A patch that mixes exposed aromatic rings with charges of both signs sets a binder an awkward chemical problem: it has to cover greasy surface while accommodating polar groups that are comfortable in water. This site on an element excision factor XisI family protein from Cyanophyceae is such a patch, with tryptophan and tyrosine among acidic and basic residues.

The target sequence: MESRYRYLNILETIIRDYYNWVNDANNDTDEYCLIIDRERGYFLLHSISWEGDRRYDRTMIFVRLKNDKIWIETDETKRGITPDLLQAGIPNTEIVLGFLPPSKRPLSDFALC

The starting binder, a nanobody (VHH): EVQLVESGGGLVQPGGSLRLSCAASGRTKRLAAMAWFRQAPGQEREFVAGIESYNGYTLYADSVRGRFTNSRDNSKNTLYLQMNSLRAEDTAVYYCAAERIDGASSGWGPEDFDYWGQGTLVTVSS

Co-folded model of the target and the binder:
Amino acid sequence: MESRYRYLNILETIIRDYYNWVNDANNDTDEYCLIIDRERGYFLLHSISWEGDRRYDRTMIFVRLKNDKIWIETDETKRGITPDLLQAGIPNTEIVLGFLPPSKRPLSDFALC
Amino acid sequence: EVQLVESGGGLVQPGGSLRLSCAASGRTKRLAAMAWFRQAPGQEREFVAGIESYNGYTLYADSVRGRFTNSRDNSKNTLYLQMNSLRAEDTAVYYCAAERIDGASSGWGPEDFDYWGQGTLVTVSS
């Protein structure tokens, strides 16, 4: 289906653009790991950073294509990536806020599942 | 580490204008966002305006939308707040705040920001 291929391309572009931005601002002690599996539809941006001897290890963005919809599992960006998805032409009915418990998803303008 | 220093506060009549500045120094290239907050006596700190470094996304509190303009001069590492059509209820101490990329979150509350300035007082009095 051309929809799946188009969605994969949109997701890759969005996550790579954010990766390039954080990585361009990077210092020598922080590392940003971009993990893309197009066959399974997984797009993940992870960071490893240090504050003195303390290690920080966290997911910044995790988005996946699941059941022909885009699931946002983690999004720590200020604006969120949903405006970018909508601007790219993805309907709100095909985006799921996976980070919300199912009971709270009806309060959003996005799909339930 | 980042230090933030606000300036530009003062006394102004209702309907007047002021421009606040927040000078940032230190590791400023690692900031995911900067914002203005304000705190009136006996009130909690409230969000006023914010700007995201990634794409310049700007957000305003409803109470100031259309009257205040937030902007950032990256070459000088300075955040500006242009305040027009000032009202008595805008009287507060205004704080500059910044968030690290590595600790970034989606929220714009005080708990989401890592660095804070000392504040600058704005008084709007007739």

Residues are numbered sequentially along each chain, not by an antibody scheme. Every structure and outcome here was predicted by a model, and none was checked at the bench.

## R27K in CDR1

The first design put lysine in place of the binder's R27, which only grazed the target's N27. Predicted affinity was essentially unchanged, so the starting nanobody remained the current lead. K27 found no lasting partner, and exchanging one positive side chain for another at the fringe probably altered little.

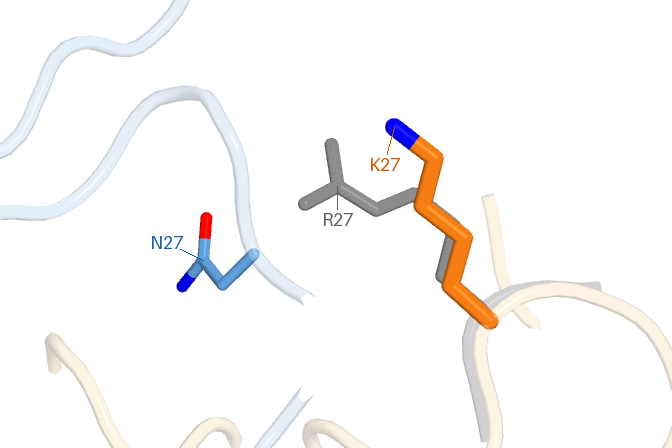
R27K near target N27, with the old side chain in gray, the new one in orange and the target in blue. Each close-up shows one of several predicted models, with close polar atoms joined by dashes; some don't hold up in repeat predictions, and the text doesn't count them.

## A104Q in CDR3

Glutamine replaced A104, whose backbone hydrogen-bonded to the target's R58. Computed binding held level, and the replacement was not kept. Q104 hydrogen-bonded to target Y18 and the backbone of E76, and rested against E76 and T77. However, the R58 bond disappeared, as did one from binder E52 to the backbone of target K78, so gains and losses may have cancelled.

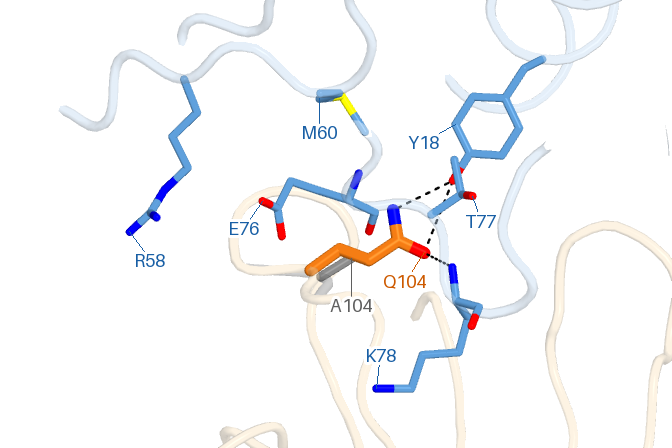
A104Q among target Y18, R58, E76, T77 and K78.

## Y54L/Y57D in CDR2

This design replaced two binder tyrosines: Y54, which lay against target D17, Y18 and W21, and Y57, which leaned on target R79. Predicted affinity was about the same, and the current lead stood. The nanobody adopted a different pose, with L54 touching target Y18, M60, E76 and T77, and D57 forming a salt bridge to R79. The new arrangement apparently offered no net advantage.

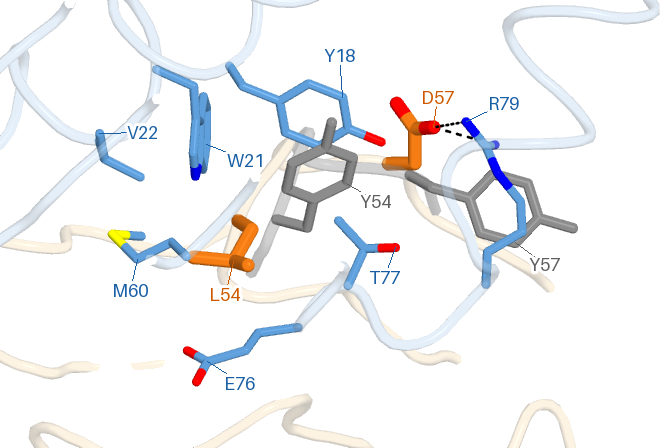
Y54L/Y57D near target Y18, W21, M60, E76, T77 and R79, with the old binder overlaid on the new pose.

## D102S in CDR3

Serine took the place of D102, which hydrogen-bonded to target Y32, touched S49, sat near the like charge of D30 and bonded through its backbone to R58. Predicted affinity increased sharply, and this design became the current lead.

S102 kept the R58 bond and now both touched and hydrogen-bonded to D30. Elsewhere, binder R30 met target N27, binder Y57 met target K78, and the backbone of binder S106 bonded to target E76. The likely reason was that a small neutral hydroxyl turned repulsion between two carboxylates into a favorable pairing.

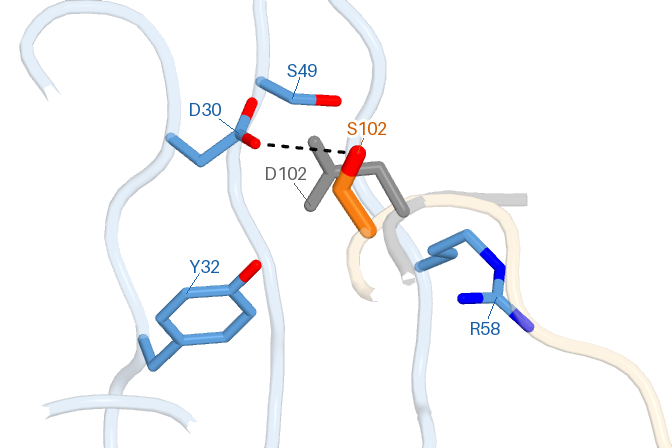
D102S with target D30, Y32, S49 and R58.

## A33W in CDR1

The binder's A33, which sat against target K78, became tryptophan. Computed binding went down steeply, and alanine stayed. The model could no longer place the nanobody reliably. Binder E52, Y57, E99 and W108 already surrounded K78, so there was probably no room for an indole ring.

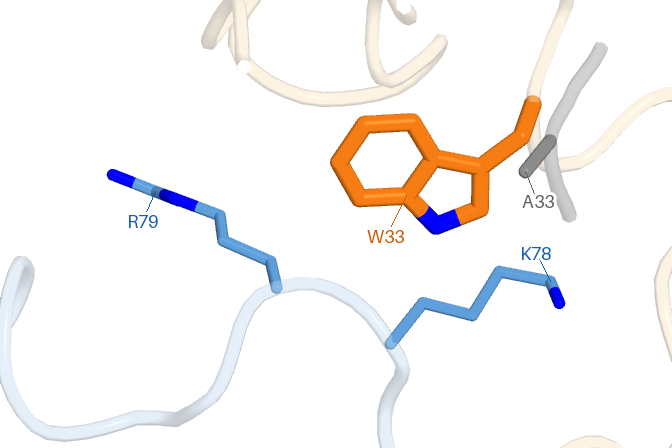
A33W beside target K78 and R79.

## Y57W/D112H in CDR2 and CDR3

Tryptophan replaced Y57, which lay against target K78 and R79, while histidine replaced D112, which just brushed K78. Predicted affinity hardly moved, and neither replacement was retained. W57 touched only R79, and H112 remained marginal. Binder E52 lost its bond to the K78 backbone, and S102 no longer nestled against target D30. Those losses left the even result unexplained.

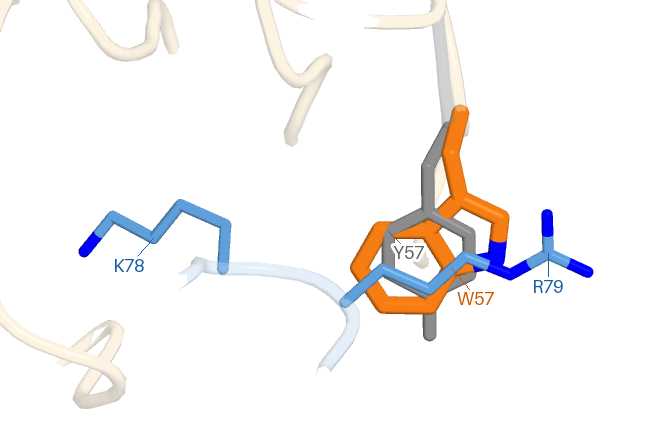
Y57W beside target K78 and R79.

## S105T/G107R in CDR3

Binder S105 and G107, each making a backbone hydrogen bond to target K78, became threonine and arginine. Computed binding went up, and both replacements joined D102S in the current lead.

T105 and R107 made the same backbone bonds, so the contacts did not account for the gain. Threonine is branched, and arginine allows fewer backbone shapes than glycine, so the loop may have been steadied. Neither replacement was tried alone, so the credit belonged to the pair.

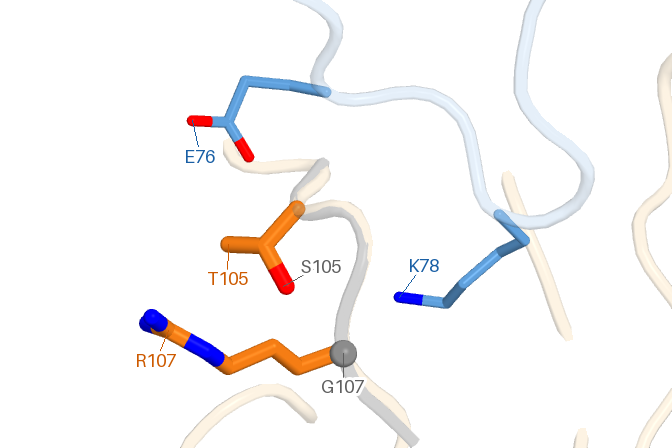
S105T/G107R alongside target E76 and K78.

## I101E/S106T in CDR3

Glutamate replaced I101, which nestled among target W21, V22 and Y32. Threonine replaced S106, which touched target E76 and bonded to it through the backbone. Predicted affinity was far lower, and the pair was discarded.

No dependable binding arrangement emerged. Pushing a carboxylate into a hydrophobic cluster is usually costly because it must shed water, but the added branch at position 106 could also have contributed.

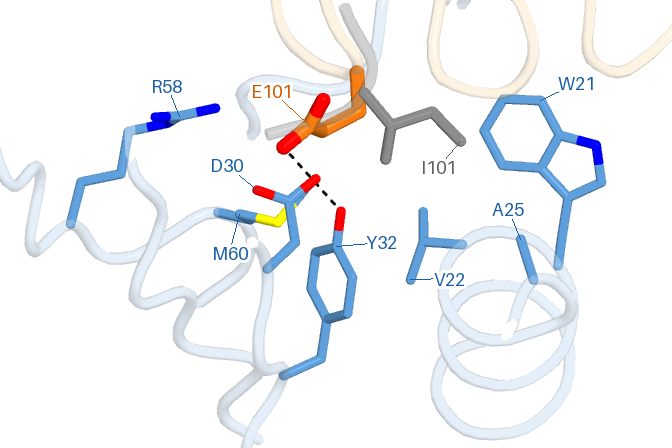
I101E among target W21, V22, Y32 and their neighbors.

## S106V in CDR3

Next, valine alone replaced S106, the binder serine lying against target E76. Predicted affinity decreased greatly, so serine was retained. The modelled complex was too uncertain to read contacts from. Valine and threonine both branch close to the backbone, and both appeared in designs that fell steeply, suggesting that this part of the loop had little tolerance for that shape.

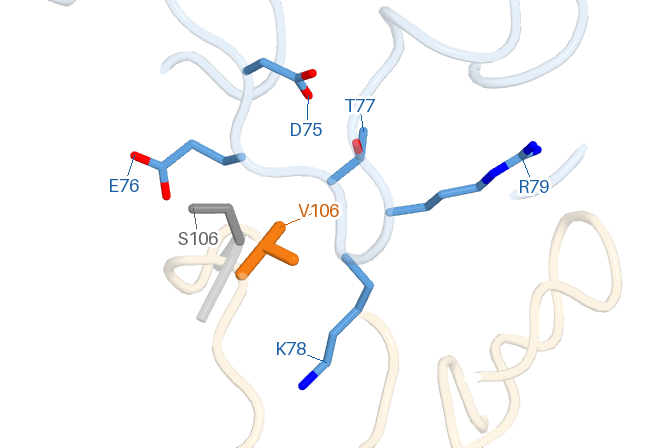
S106V beside the target stretch from D75 to R79.

## R27Q in CDR1

Glutamine replaced the binder's R27, which had no persistent target contact in the current lead. Computed binding went down a long way, and the design was dropped. It lacked a trustworthy pose, and the contacts offered no explanation. Lysine had been tolerated, so positive charge may have mattered near acidic target residues such as D28, although that test used an earlier lead.

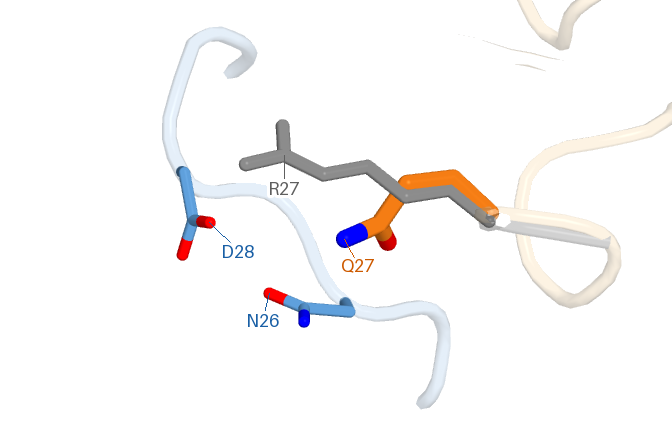
R27Q near target N26 and D28, with the variant overlaid on the earlier design's pose.

## E52R/A104K in CDR2 and CDR3

Arginine replaced E52, which lay against target K78 and hydrogen-bonded to the backbones of K78 and R79. Lysine replaced A104, the backbone partner of target R58. The result was much lower predicted affinity, and the current lead was unchanged.

The model found no convincing placement. A longer, positive side chain beside K78 and R79 plausibly caused repulsion and broke the backbone bonds, though the effect of A104K could not be separated out.

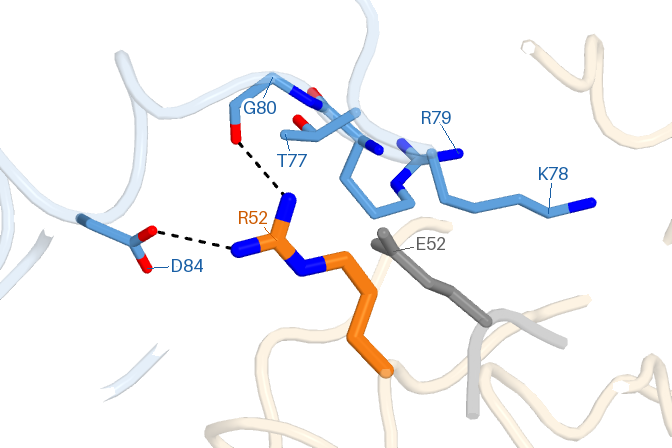
E52R near target T77, K78, R79 and D84.

## Y57R/S102N in CDR2 and CDR3

Binder Y57, resting on target K78 and R79, became arginine, while S102, bonded through its backbone to target R58, became asparagine. Predicted affinity decreased sharply, and both replacements were left behind.

R57 hydrogen-bonded to the R79 backbone, and N102 bonded to target D30 while keeping the R58 link. Binder E52 and Y54 gained contact with R79, but E52 lost both bonds to the target backbone, and binder S106 no longer rested on target E76. The new contacts may have come at the expense of more valuable ones, with either replacement responsible.

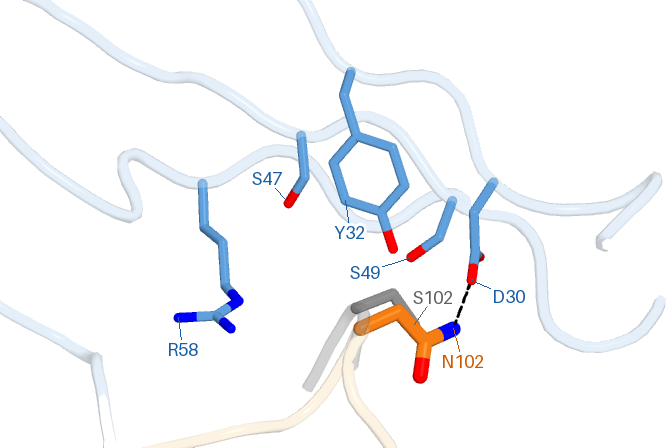
S102N with target D30, Y32, S47, S49 and R58.

## R30W/A104N in CDR1 and CDR3

Tryptophan replaced binder R30, which formed a salt bridge with target D30 and hydrogen-bonded to T29 and the backbone of N26. Asparagine replaced A104, whose backbone held target R58. Computed binding went down heavily, and the design was set aside.

Its position on the target was unresolved. Losing arginine's charge and polar contacts was a plausible cause, but asparagine might also have disturbed CDR3.

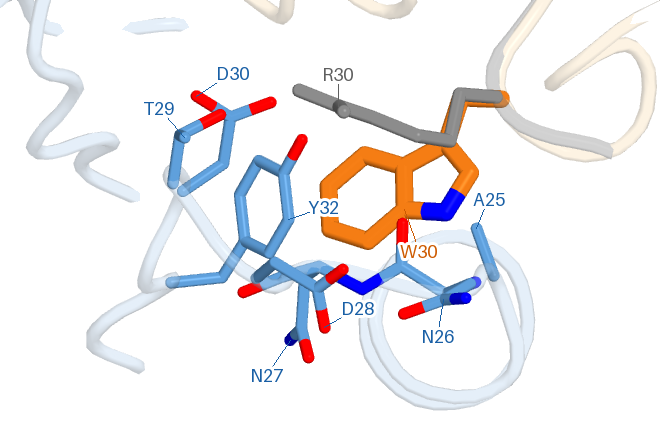
R30W near target N26, T29 and D30, with the variant overlaid on the earlier design's pose.

## Y54R in CDR2

Arginine replaced Y54, whose ring covered D17, Y18 and W21 on a target helix. Predicted affinity was lower, so tyrosine stayed. R54 still touched Y18 and W21 and added a salt bridge to target D84. Meanwhile, binder E52 lost its bonds to the K78 and R79 backbones, and binder S53 lost contact with W21. The salt bridge apparently could not repay those losses.

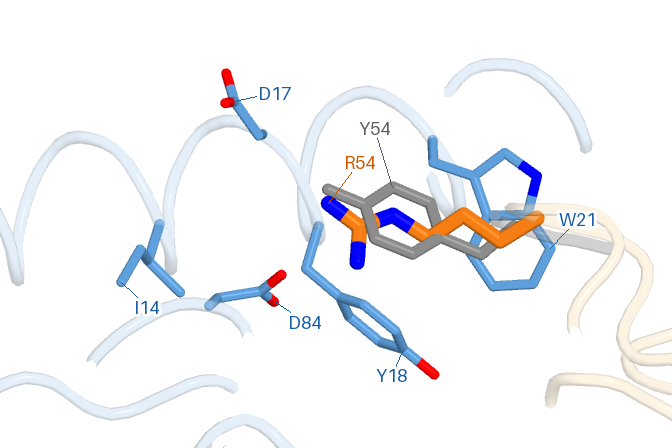
Y54R with target D17, Y18, W21 and D84.

## S53L in CDR2

The binder's S53, which touched target W21, became leucine. Predicted affinity increased, and the replacement entered the current lead. L53 lay against the same tryptophan, while binder S106 gave up its close fit against target E76 but kept its backbone bond. A larger, nonpolar side chain probably covered the indole better than serine had.

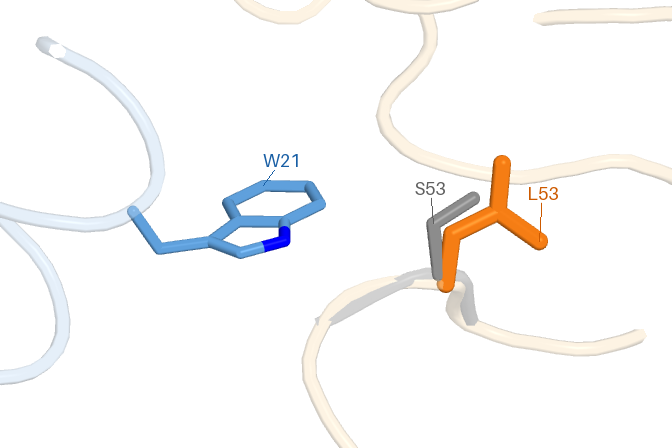
S53L against target W21.

## L31I/E52D in CDR1 and CDR2

Isoleucine replaced L31, which only skimmed target W21, and aspartate replaced E52, which held the backbones of target K78 and R79. Computed binding went down, and neither replacement was adopted.

I31 stayed peripheral. D52 still touched K78 but bonded only to the R79 backbone. Binder A33 and N55 gained contact with K78 and R79 respectively, while L53 lost W21 and Y57 lost K78. Aspartate, one carbon shorter, may have lacked the reach for both bonds, though L31I could have contributed to the shift.

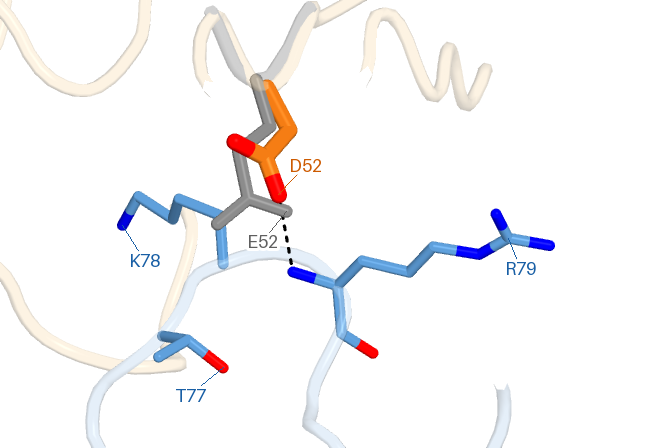
E52D beside target T77, K78 and R79.

## The final design and its interface

The best design carried S53L/D102S/S105T/G107R. Its predicted affinity was far higher than that of the starting nanobody, and its interface was modelled with confidence.

Its sequence: EVQLVESGGGLVQPGGSLRLSCAASGRTKRLAAMAWFRQAPGQEREFVAGIELYNGYTLYADSVRGRFTNSRDNSKNTLYLQMNSLRAEDTAVYYCAAERISGATSRWGPEDFDYWGQGTLVTVSS

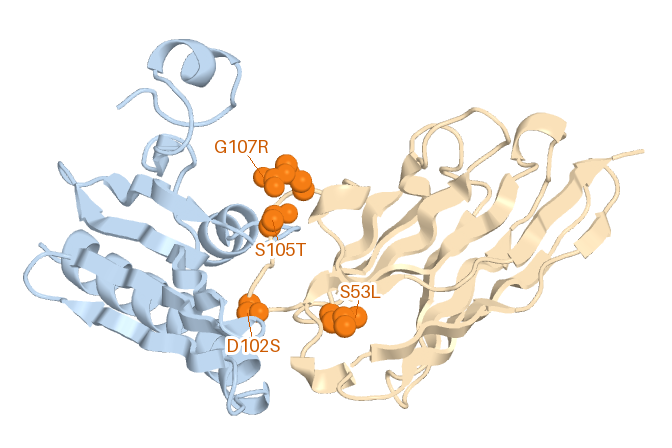
The whole final complex, with the target in pale blue, the binder in pale orange and the side chains of S53L/D102S/S105T/G107R as orange spheres.

The predictions favored nonpolar cover for the target's W21 and its neighbors, supplied by binder L53, Y54 and I101. Beside target D30, they favored a small, neutral serine at binder position 102, with R100 providing a salt bridge.

Target K78 and R79 formed the other anchor. There the favored binder offered E99 for a salt bridge to K78, a glutamate at 52 long enough to reach both backbones, aromatic residues at 57 and 108, and a small alanine at 33. Binder residues 104 to 107 held target R58, E76 and K78 through backbone bonds, and did best with T105 and R107 flanking an unbranched S106.

The predictions argued against an acid at binder position 102, bulk at 33, branching at 106, arginine at 54 and glutamine at 27. With less certainty, because the replacements came in pairs, they also disfavored charging I101, shortening E52 or reversing its charge, removing R30, and combining Y57R with S102N. Additional polar contacts brought no predicted benefit when they came with the loss of E52's bonds to the target backbone.